Designing a minibinder for a Moraxellaceae phospholipid transport protein

The target is the phospholipid transport system transporter-binding protein from Moraxellaceae.

Target sequence: MSNVATLTMQNTRLHLGGVVHFDNAEKVCQDGLELLKKSPNPLIVDMQALESSSSVVIAILLRWMRAANQAQQRLCIANMPDKLRAIVRVSGLTDAFSEVD

Starting binder sequence: EEFAEPLLQLMEEFAKEGAGKSKTLAKDFLEALYDWIEDQEKKGKISSAVAKKIIKRIKKLLKKIEAQ

In silico complex, binder last:
């Protein structure tokens, strides 16, 4: 399904899946901010189901990281796609994200 | 230092695409980068010259987004 993104809380993990692009990114971001308010600490954002590696996901993750930091919540990333990780690295943002296995 | 050009290109992409479709997210992204770059400069991980170049561009892009 093109243009469909999913955001699902399961077993202390926030699963980000589907296709994220600029047309749906703001809604995905806001939905995640609401879920953060009810989330465990630490929260793990799991990206294994993500079907696209658009750079806009980086902006979403940074916004979620800012919200978590303001709430004294630790947010970690699991299964970041290799293409997205490469963009993060070349843009100098590797240390902004805490990746877990 | 070699990250500066790729980062600037990413910022331009977000300002162009985000301002019309995801204005709040584009602004949040640029503000988060502002804070990140300042922190990296204070830690000595990037030079002040590079930090000033990136921050100057962030400020220009934020003004452009606000004008839309």
């Amino acid at each position: 399904m093109s243009n469909v993104a999913t955001l699902t809380m399961q077993n202390t993990r926030l699963h980000l899946g589907g296709v994220v692009h600029f047309d749906n990114a703001e809604k995905v971001c806001q939905d995640g901010l609401e879920l953060l308010k009810k989330s465990p600490n630490p929260l793990i954002v799991d990206m294994q189901a993500l079907e696209s590696s658009s750079s806009v996901v980086i902006a979403i993750l940074l916004r979620w990281m800012r919200a978590a930091n303001q709430a004294q919540q630790r947010l970690c990333i699991a299964n970041m796609p290799d293409k997205l990780r490469a963009i993060v690295r070349v843009s100098g943002l590797t240390d902004a994200f805490s990746e877990v296995d | 230092e070699e990250f500066a050009e790729p980062l600037l290109q990413l910022m331009e992409e977000f300002a162009k695409e985000g301002a019309g479709k995801s204005k709040t997210l584009a602004k949040d992204f640029l503000e988060a980068l502002y804070d990140w770059i300042e922190d990296q400069e204070k830690k000595g991980k990037i030079s002040s010259a590079v930090a000033k170049k990136i921050i100057k561009r962030i400020k220009k892009l934020l003004k452009k987004i606000e004008a839309q």

All structures here, and the effects of all substitutions, are computed predictions rather than measurements.

1. The starting binder is the first incumbent, meaning the best design so far. Its F3, in helix 1, rests against target S91 and G92. What does F3N do?
Prediction: The design binds worse, and the incumbent stays. Asparagine finds no lasting partner on the target, and binder S22 loses its hydrogen bond to the target F22 backbone. A small polar group probably cannot cover the surface that the ring does.

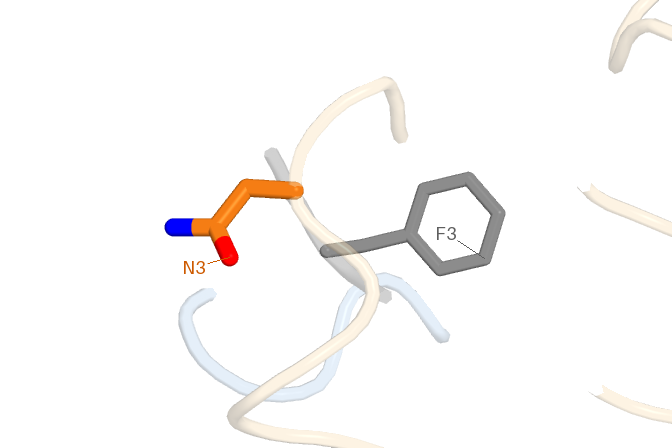
F3N, with the old binder laid onto the new pose and no target residue near enough to draw; close-ups show old side chains in gray, new ones in orange and target residues in blue. In every panel, a dashed line is a polar contact in that particular model; only those that persist from model to model count as bonds in the text.

2. Binder L10, in helix 1, only grazes target S55, I58 and S91. How does L10S fare?
Prediction: The modelled interaction gets much weaker, and serine is dropped. No reliable binding arrangement emerges. Such light contacts do not explain the loss, though leucine may fill nonpolar space or support the binder's own fold.

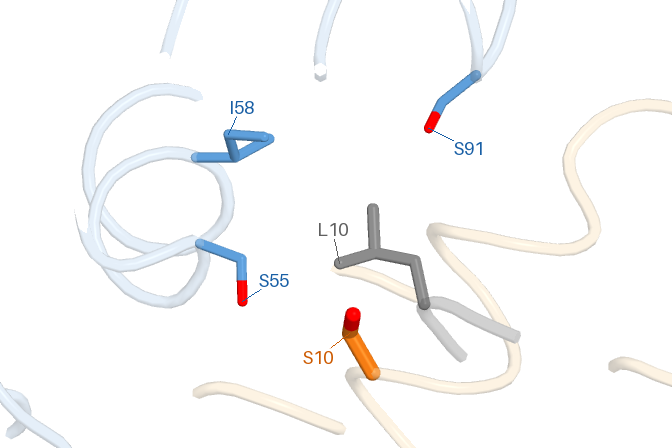
L10S laid onto the earlier design's pose, with target S55, I58 and S91.

3. In helix 2, binder L25 nestles among target A25, C29, A59 and I60. What happens with L25Y?
Prediction: This design binds far worse, so leucine stays. The complex has no trustworthy pose. The patch is small and nonpolar, and it plausibly suits neither tyrosine's bulk nor its hydroxyl.

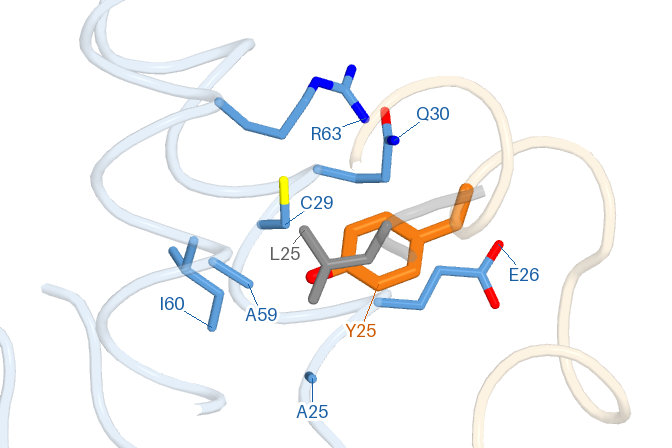
L25Y with target A25, E26, C29, Q30, A59, I60 and R63.

4. What about L25R, which puts a long, positive side chain where leucine meets the same four target residues?
Prediction: Again the modelled interaction is much weaker, and the incumbent holds. The binder cannot be placed with confidence. Although target E26 is nearby, taking a charge out of water and into this greasy patch is likely to be costly.

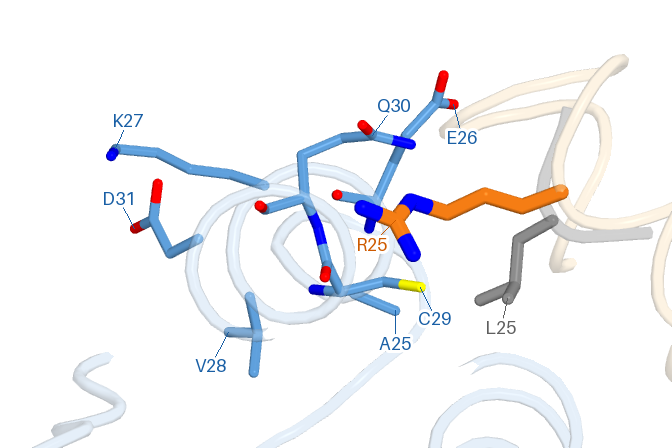
L25R laid onto the earlier design's pose, with target A25, E26, K27, V28, C29, Q30 and D31.

5. Binder P6, in helix 1, leans on target V90. Does P6N change the picture?
Prediction: Binding is about the same, and proline is retained. Asparagine still touches target V90 and adds a hydrogen bond to its backbone. That bond may simply replace one with water, leaving little net gain.

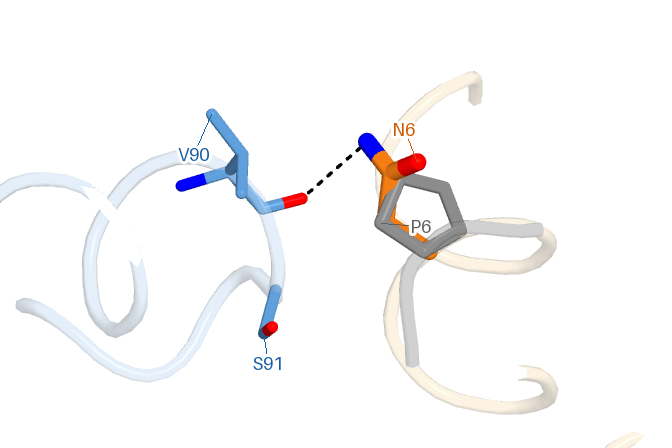
P6N with target V90 and S91.

6. Binder F14, in helix 1, lies against target F22, S55, V56 and A59. What follows from adding a hydroxyl with F14Y?
Prediction: The design binds far worse and is set aside. Tyrosine meets the same residues, but other contacts shift, and the hydrogen bonds from binder E13 to target S55 and binder S22 to the target F22 backbone disappear. The hydroxyl may crowd a tight, largely nonpolar site.

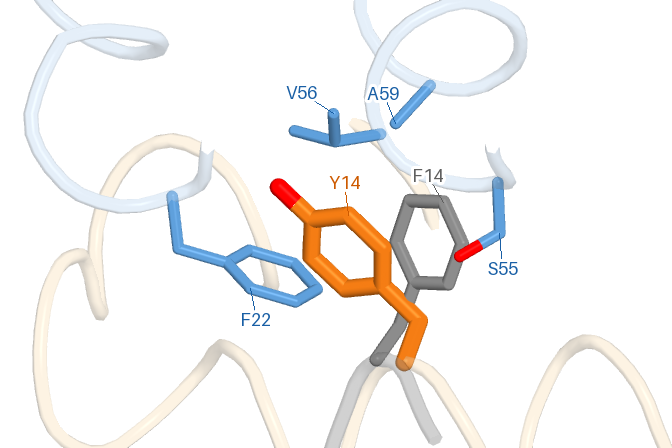
F14Y with target F22, S55, V56 and A59.

7. How does F3D perform, with an acid replacing the ring that covers target S91 and G92?
Prediction: The modelled interaction gets weaker, leaving the incumbent in place. Like asparagine, aspartate makes no persistent contact. The shared result suggests that losing the ring matters more than adding the charge.

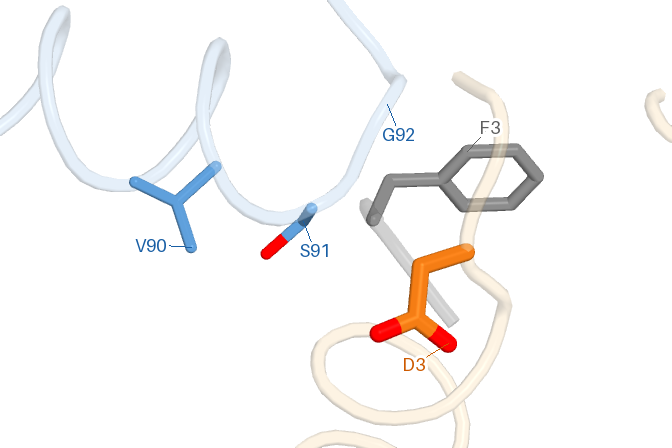
F3D with target V90, S91 and G92.

8. What does the negative charge of L25E do where leucine touches target A25, C29, A59 and I60?
Prediction: Binding is far worse, and glutamate is not kept. No dependable pose is found. With both signs of charge faring badly, the likely need here is nonpolar packing.

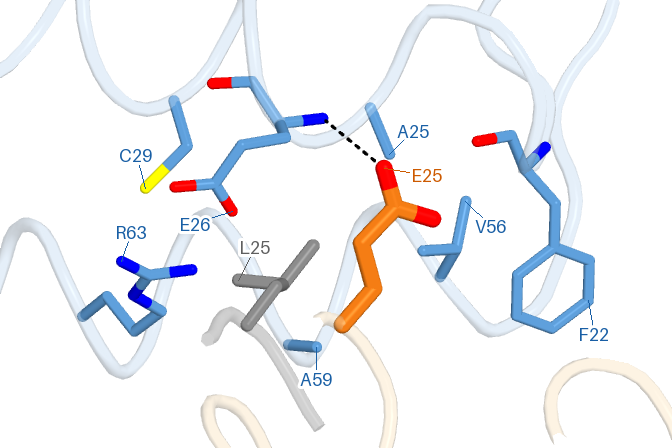
L25E with target F22, A25, E26, C29, V56, A59 and R63.

9. Binder A32, in helix 2, touches target R66. What comes of the larger side chain in A32I?
Prediction: The modelled interaction gets much stronger, and this design becomes the incumbent. Isoleucine reaches target L62 and R63 as well as R66, while binder L10 now meets target I87. It probably fills space that alanine leaves empty, pressing against the leucine and the hydrocarbon stems of the arginines.

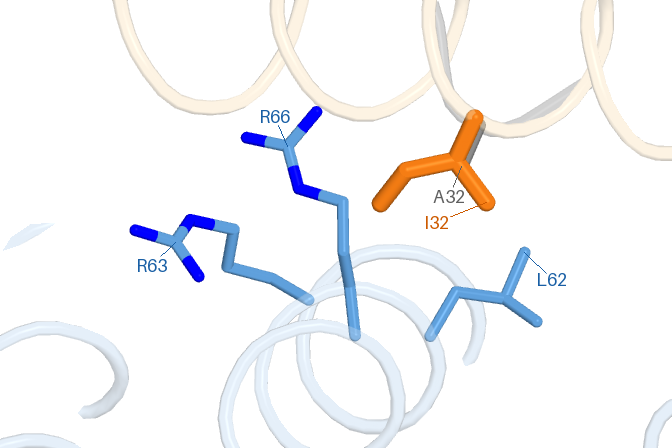
A32I with target L62, R63 and R66.

10. In the incumbent, now carrying A32I, L7 in helix 1 contacts target S91. What is the effect of L7F?
Prediction: The design binds worse, so L7 remains. The ring contacts target L93 instead of S91. Binder L10 trades target I87 for S55, and binder E13 loses its hydrogen bond to that serine, suggesting that the extra bulk nudges helix 1 out of position.

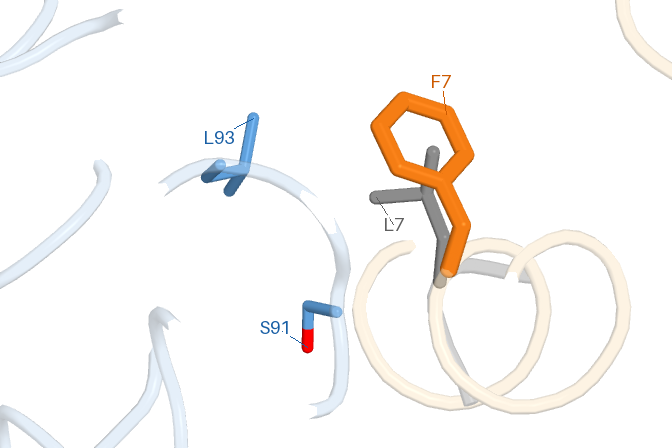
L7F with target S91 and L93.

11. Binder E31, in helix 2, forms a salt bridge with target R66 in the starting design but only brushes it in the incumbent. Does E31H matter?
Prediction: The modelled interaction is essentially unchanged, and the incumbent stands. Histidine skims the arginine just as lightly, so this position seems to contribute little with I32 present.

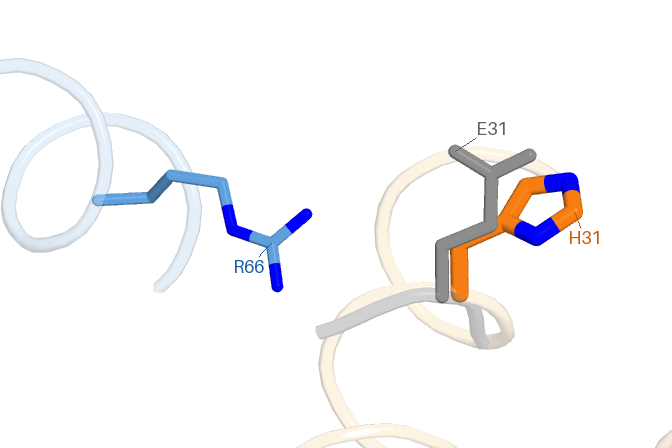
E31H with target R66.

12. How does L25F, a ring without a hydroxyl, do in leucine's place among target A25, C29, A59 and I60?
Prediction: It binds worse and is not adopted. Phenylalanine keeps those neighbors and adds target V56, but hydrogen bonds from binder S22 to the target F22 backbone and binder T24 to target E26 are lost. Binder S22 bonds to that glutamate instead. The ring appears chemically suitable but too large to fit without disturbing its surroundings.

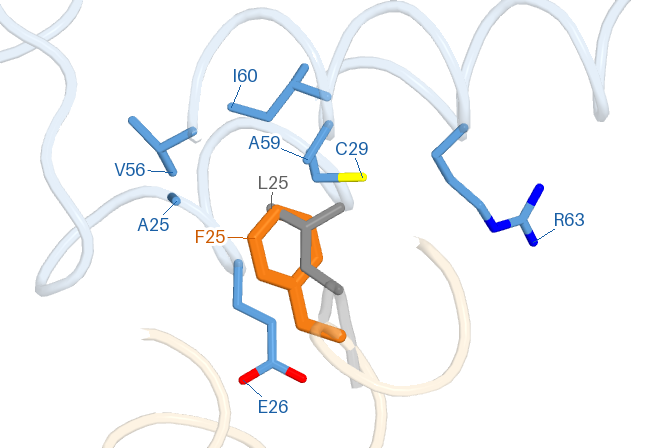
L25F with target A25, E26, C29, V56, A59, I60 and R63.

13. Binder W36, in helix 2, sits against target L93 and A96. What happens with W36Y?
Prediction: Binding stays roughly level, and tryptophan is kept. Tyrosine preserves both contacts, also touches target G92 and D95, and hydrogen bonds to the G92 backbone. Binder Q40 gains a hydrogen bond to target D95. These additions may only offset the smaller ring surface.

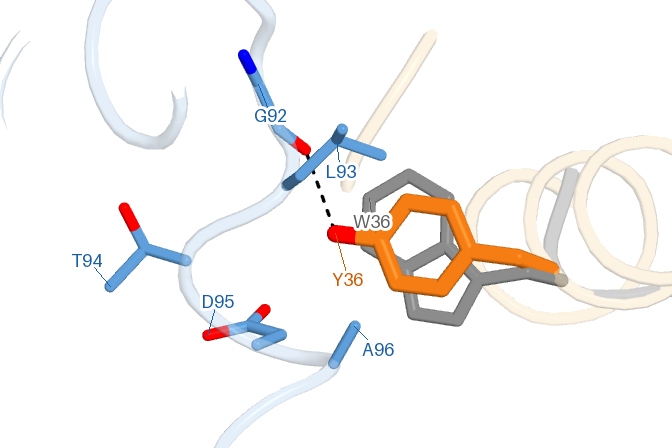
W36Y with target G92, L93, T94, D95 and A96.

14. What does L7Y do at the leucine that contacts target S91?
Prediction: The modelled interaction weakens greatly, and the incumbent is unchanged. The binder's placement becomes uncertain. Tyrosine presumably brings phenylalanine's excess bulk plus a hydroxyl that is hard to accommodate.

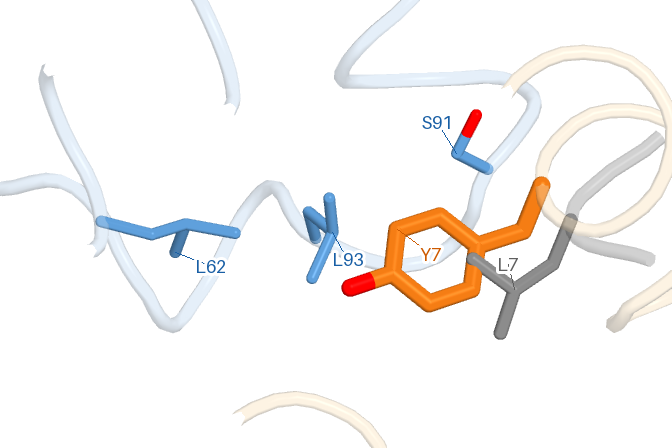
L7Y with target L62, S91 and L93.

15. What comes of F14I, which swaps the ring lying against target F22, S55, V56 and A59 for a smaller, branched side chain?
Prediction: The design binds better and takes over as incumbent, carrying A32I + F14I. Isoleucine itself makes only glancing contact with target F22, S55 and A59. However, binder L10 now engages target I58, and binder T24 gains a backbone hydrogen bond with target E26. Less bulk may let the neighbors settle closer, which also fits the poor result with tyrosine.

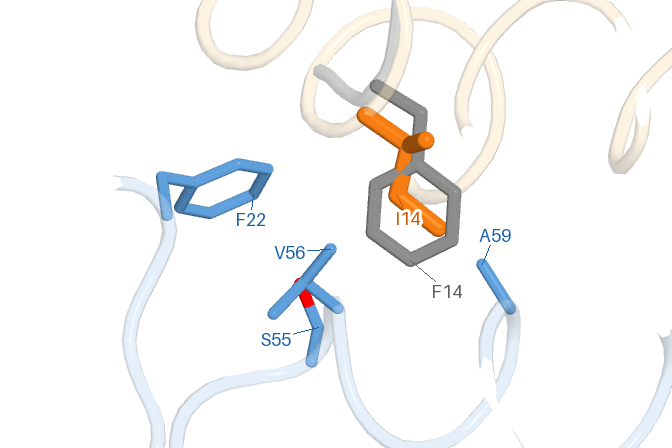
F14I with target F22, S55, V56 and A59.

16. Binder D28, in helix 2, lies alongside target R63 and forms a salt bridge with it. Does the longer acid in D28E make a difference?
Prediction: There is little change in binding, so aspartate stays. Glutamate keeps both the packing and the salt bridge, probably because the flexible arginine can adjust to either length.

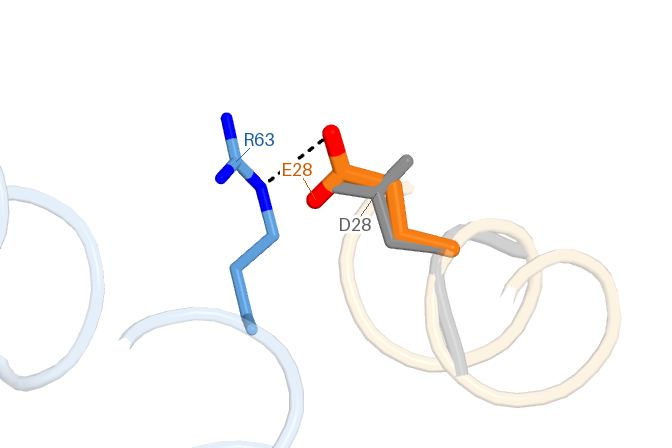
D28E with target R63.

17. Binder S22, in the loop between helices 1 and 2, hydrogen bonds to the target F22 backbone. How does S22A fare?
Prediction: The modelled interaction is about as strong as before, and the incumbent remains. Alanine loses the bond and only skims target F22 and E26, while binder K21 comes against target F22. The bond seems dispensable, so its loss probably does not by itself explain the earlier setbacks.

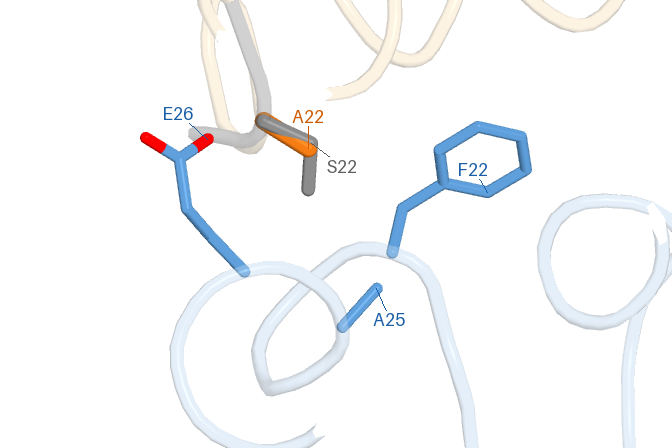
S22A with target F22, A25 and E26.

18. Binder L7 now touches both target S91 and L93. What is the result of L7Q?
Prediction: This design binds far worse and is discarded. Glutamine keeps touching target S91 and hydrogen bonds to its backbone, but leaves L93. Binder F3 also loses target S91, and binder K21 and K23 lose contacts with target D23 and E26, respectively. Neither the new bond nor a salt bridge between binder K45 and target D95 appears to make up for the lost packing.

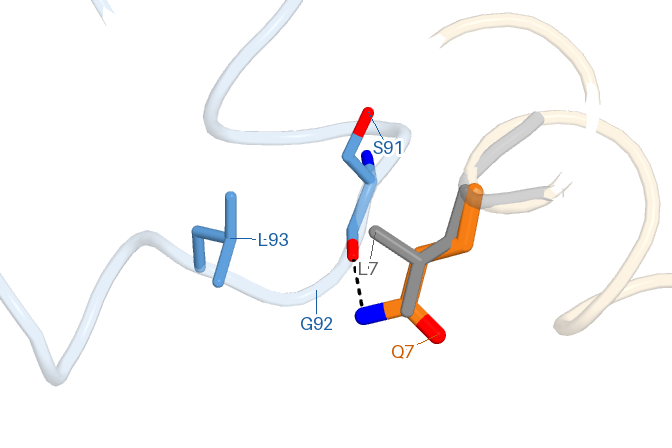
L7Q with target S91, G92 and L93.

19. With F14I present and binder W36 still against target L93 and A96, what does W36Y do?
Prediction: Once more binding is about the same, and the incumbent stays. Tyrosine contacts target L93, D95 and A96 and hydrogen bonds to the G92 backbone. Binder Q40 and K45 gain polar links to target D95, while binder T24 loses its backbone hydrogen bond with target E26. Either aromatic residue seems adequate here.

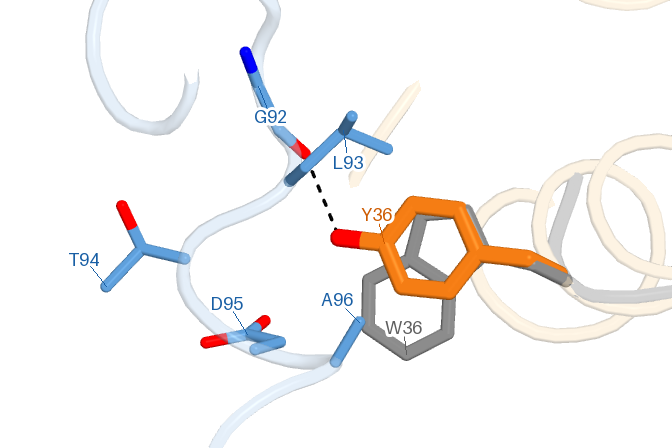
W36Y with target G92, L93, T94, D95 and A96.

The best design overall carries A32I + F14I. It is predicted to bind far better than the starting binder, with a confidently modelled interface.

Final binder sequence: EEFAEPLLQLMEEIAKEGAGKSKTLAKDFLEILYDWIEDQEKKGKISSAVAKKIIKRIKKLLKKIEAQ

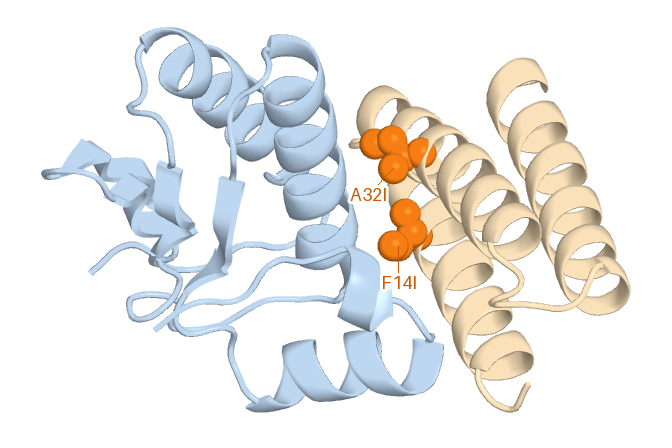
The whole final complex, with the target in pale blue, the binder in pale orange and the side chains that differ from the start as orange spheres.

For this target, the predictions favor nonpolar side chains of well-matched size. In binder helix 2, they favor leucine at 25, against target A25, C29, A59 and I60, and isoleucine at 32, against target L62, R63 and R66. Position 36 accepts tryptophan or tyrosine over target L93 and A96. Binder F29 also contacts target A59 and L62, but its role is untested.

In binder helix 1, the predictions favor phenylalanine at 3 over target S91 and G92, leucine at 7 beside target S91 and L93, and leucine at 10 against target I58 and I87. At 14, isoleucine is preferred to either ring tried.

Polar contacts look more forgiving. Either acid at binder position 28 pairs with target R63, and the substitutions tried at 6, 22 and 31 make little predicted difference. What the predictions advise against is a ring at binder position 7, 14 or 25, especially tyrosine, and a polar or charged replacement at 3, 7, 10 or 25, even where it offers a new hydrogen bond.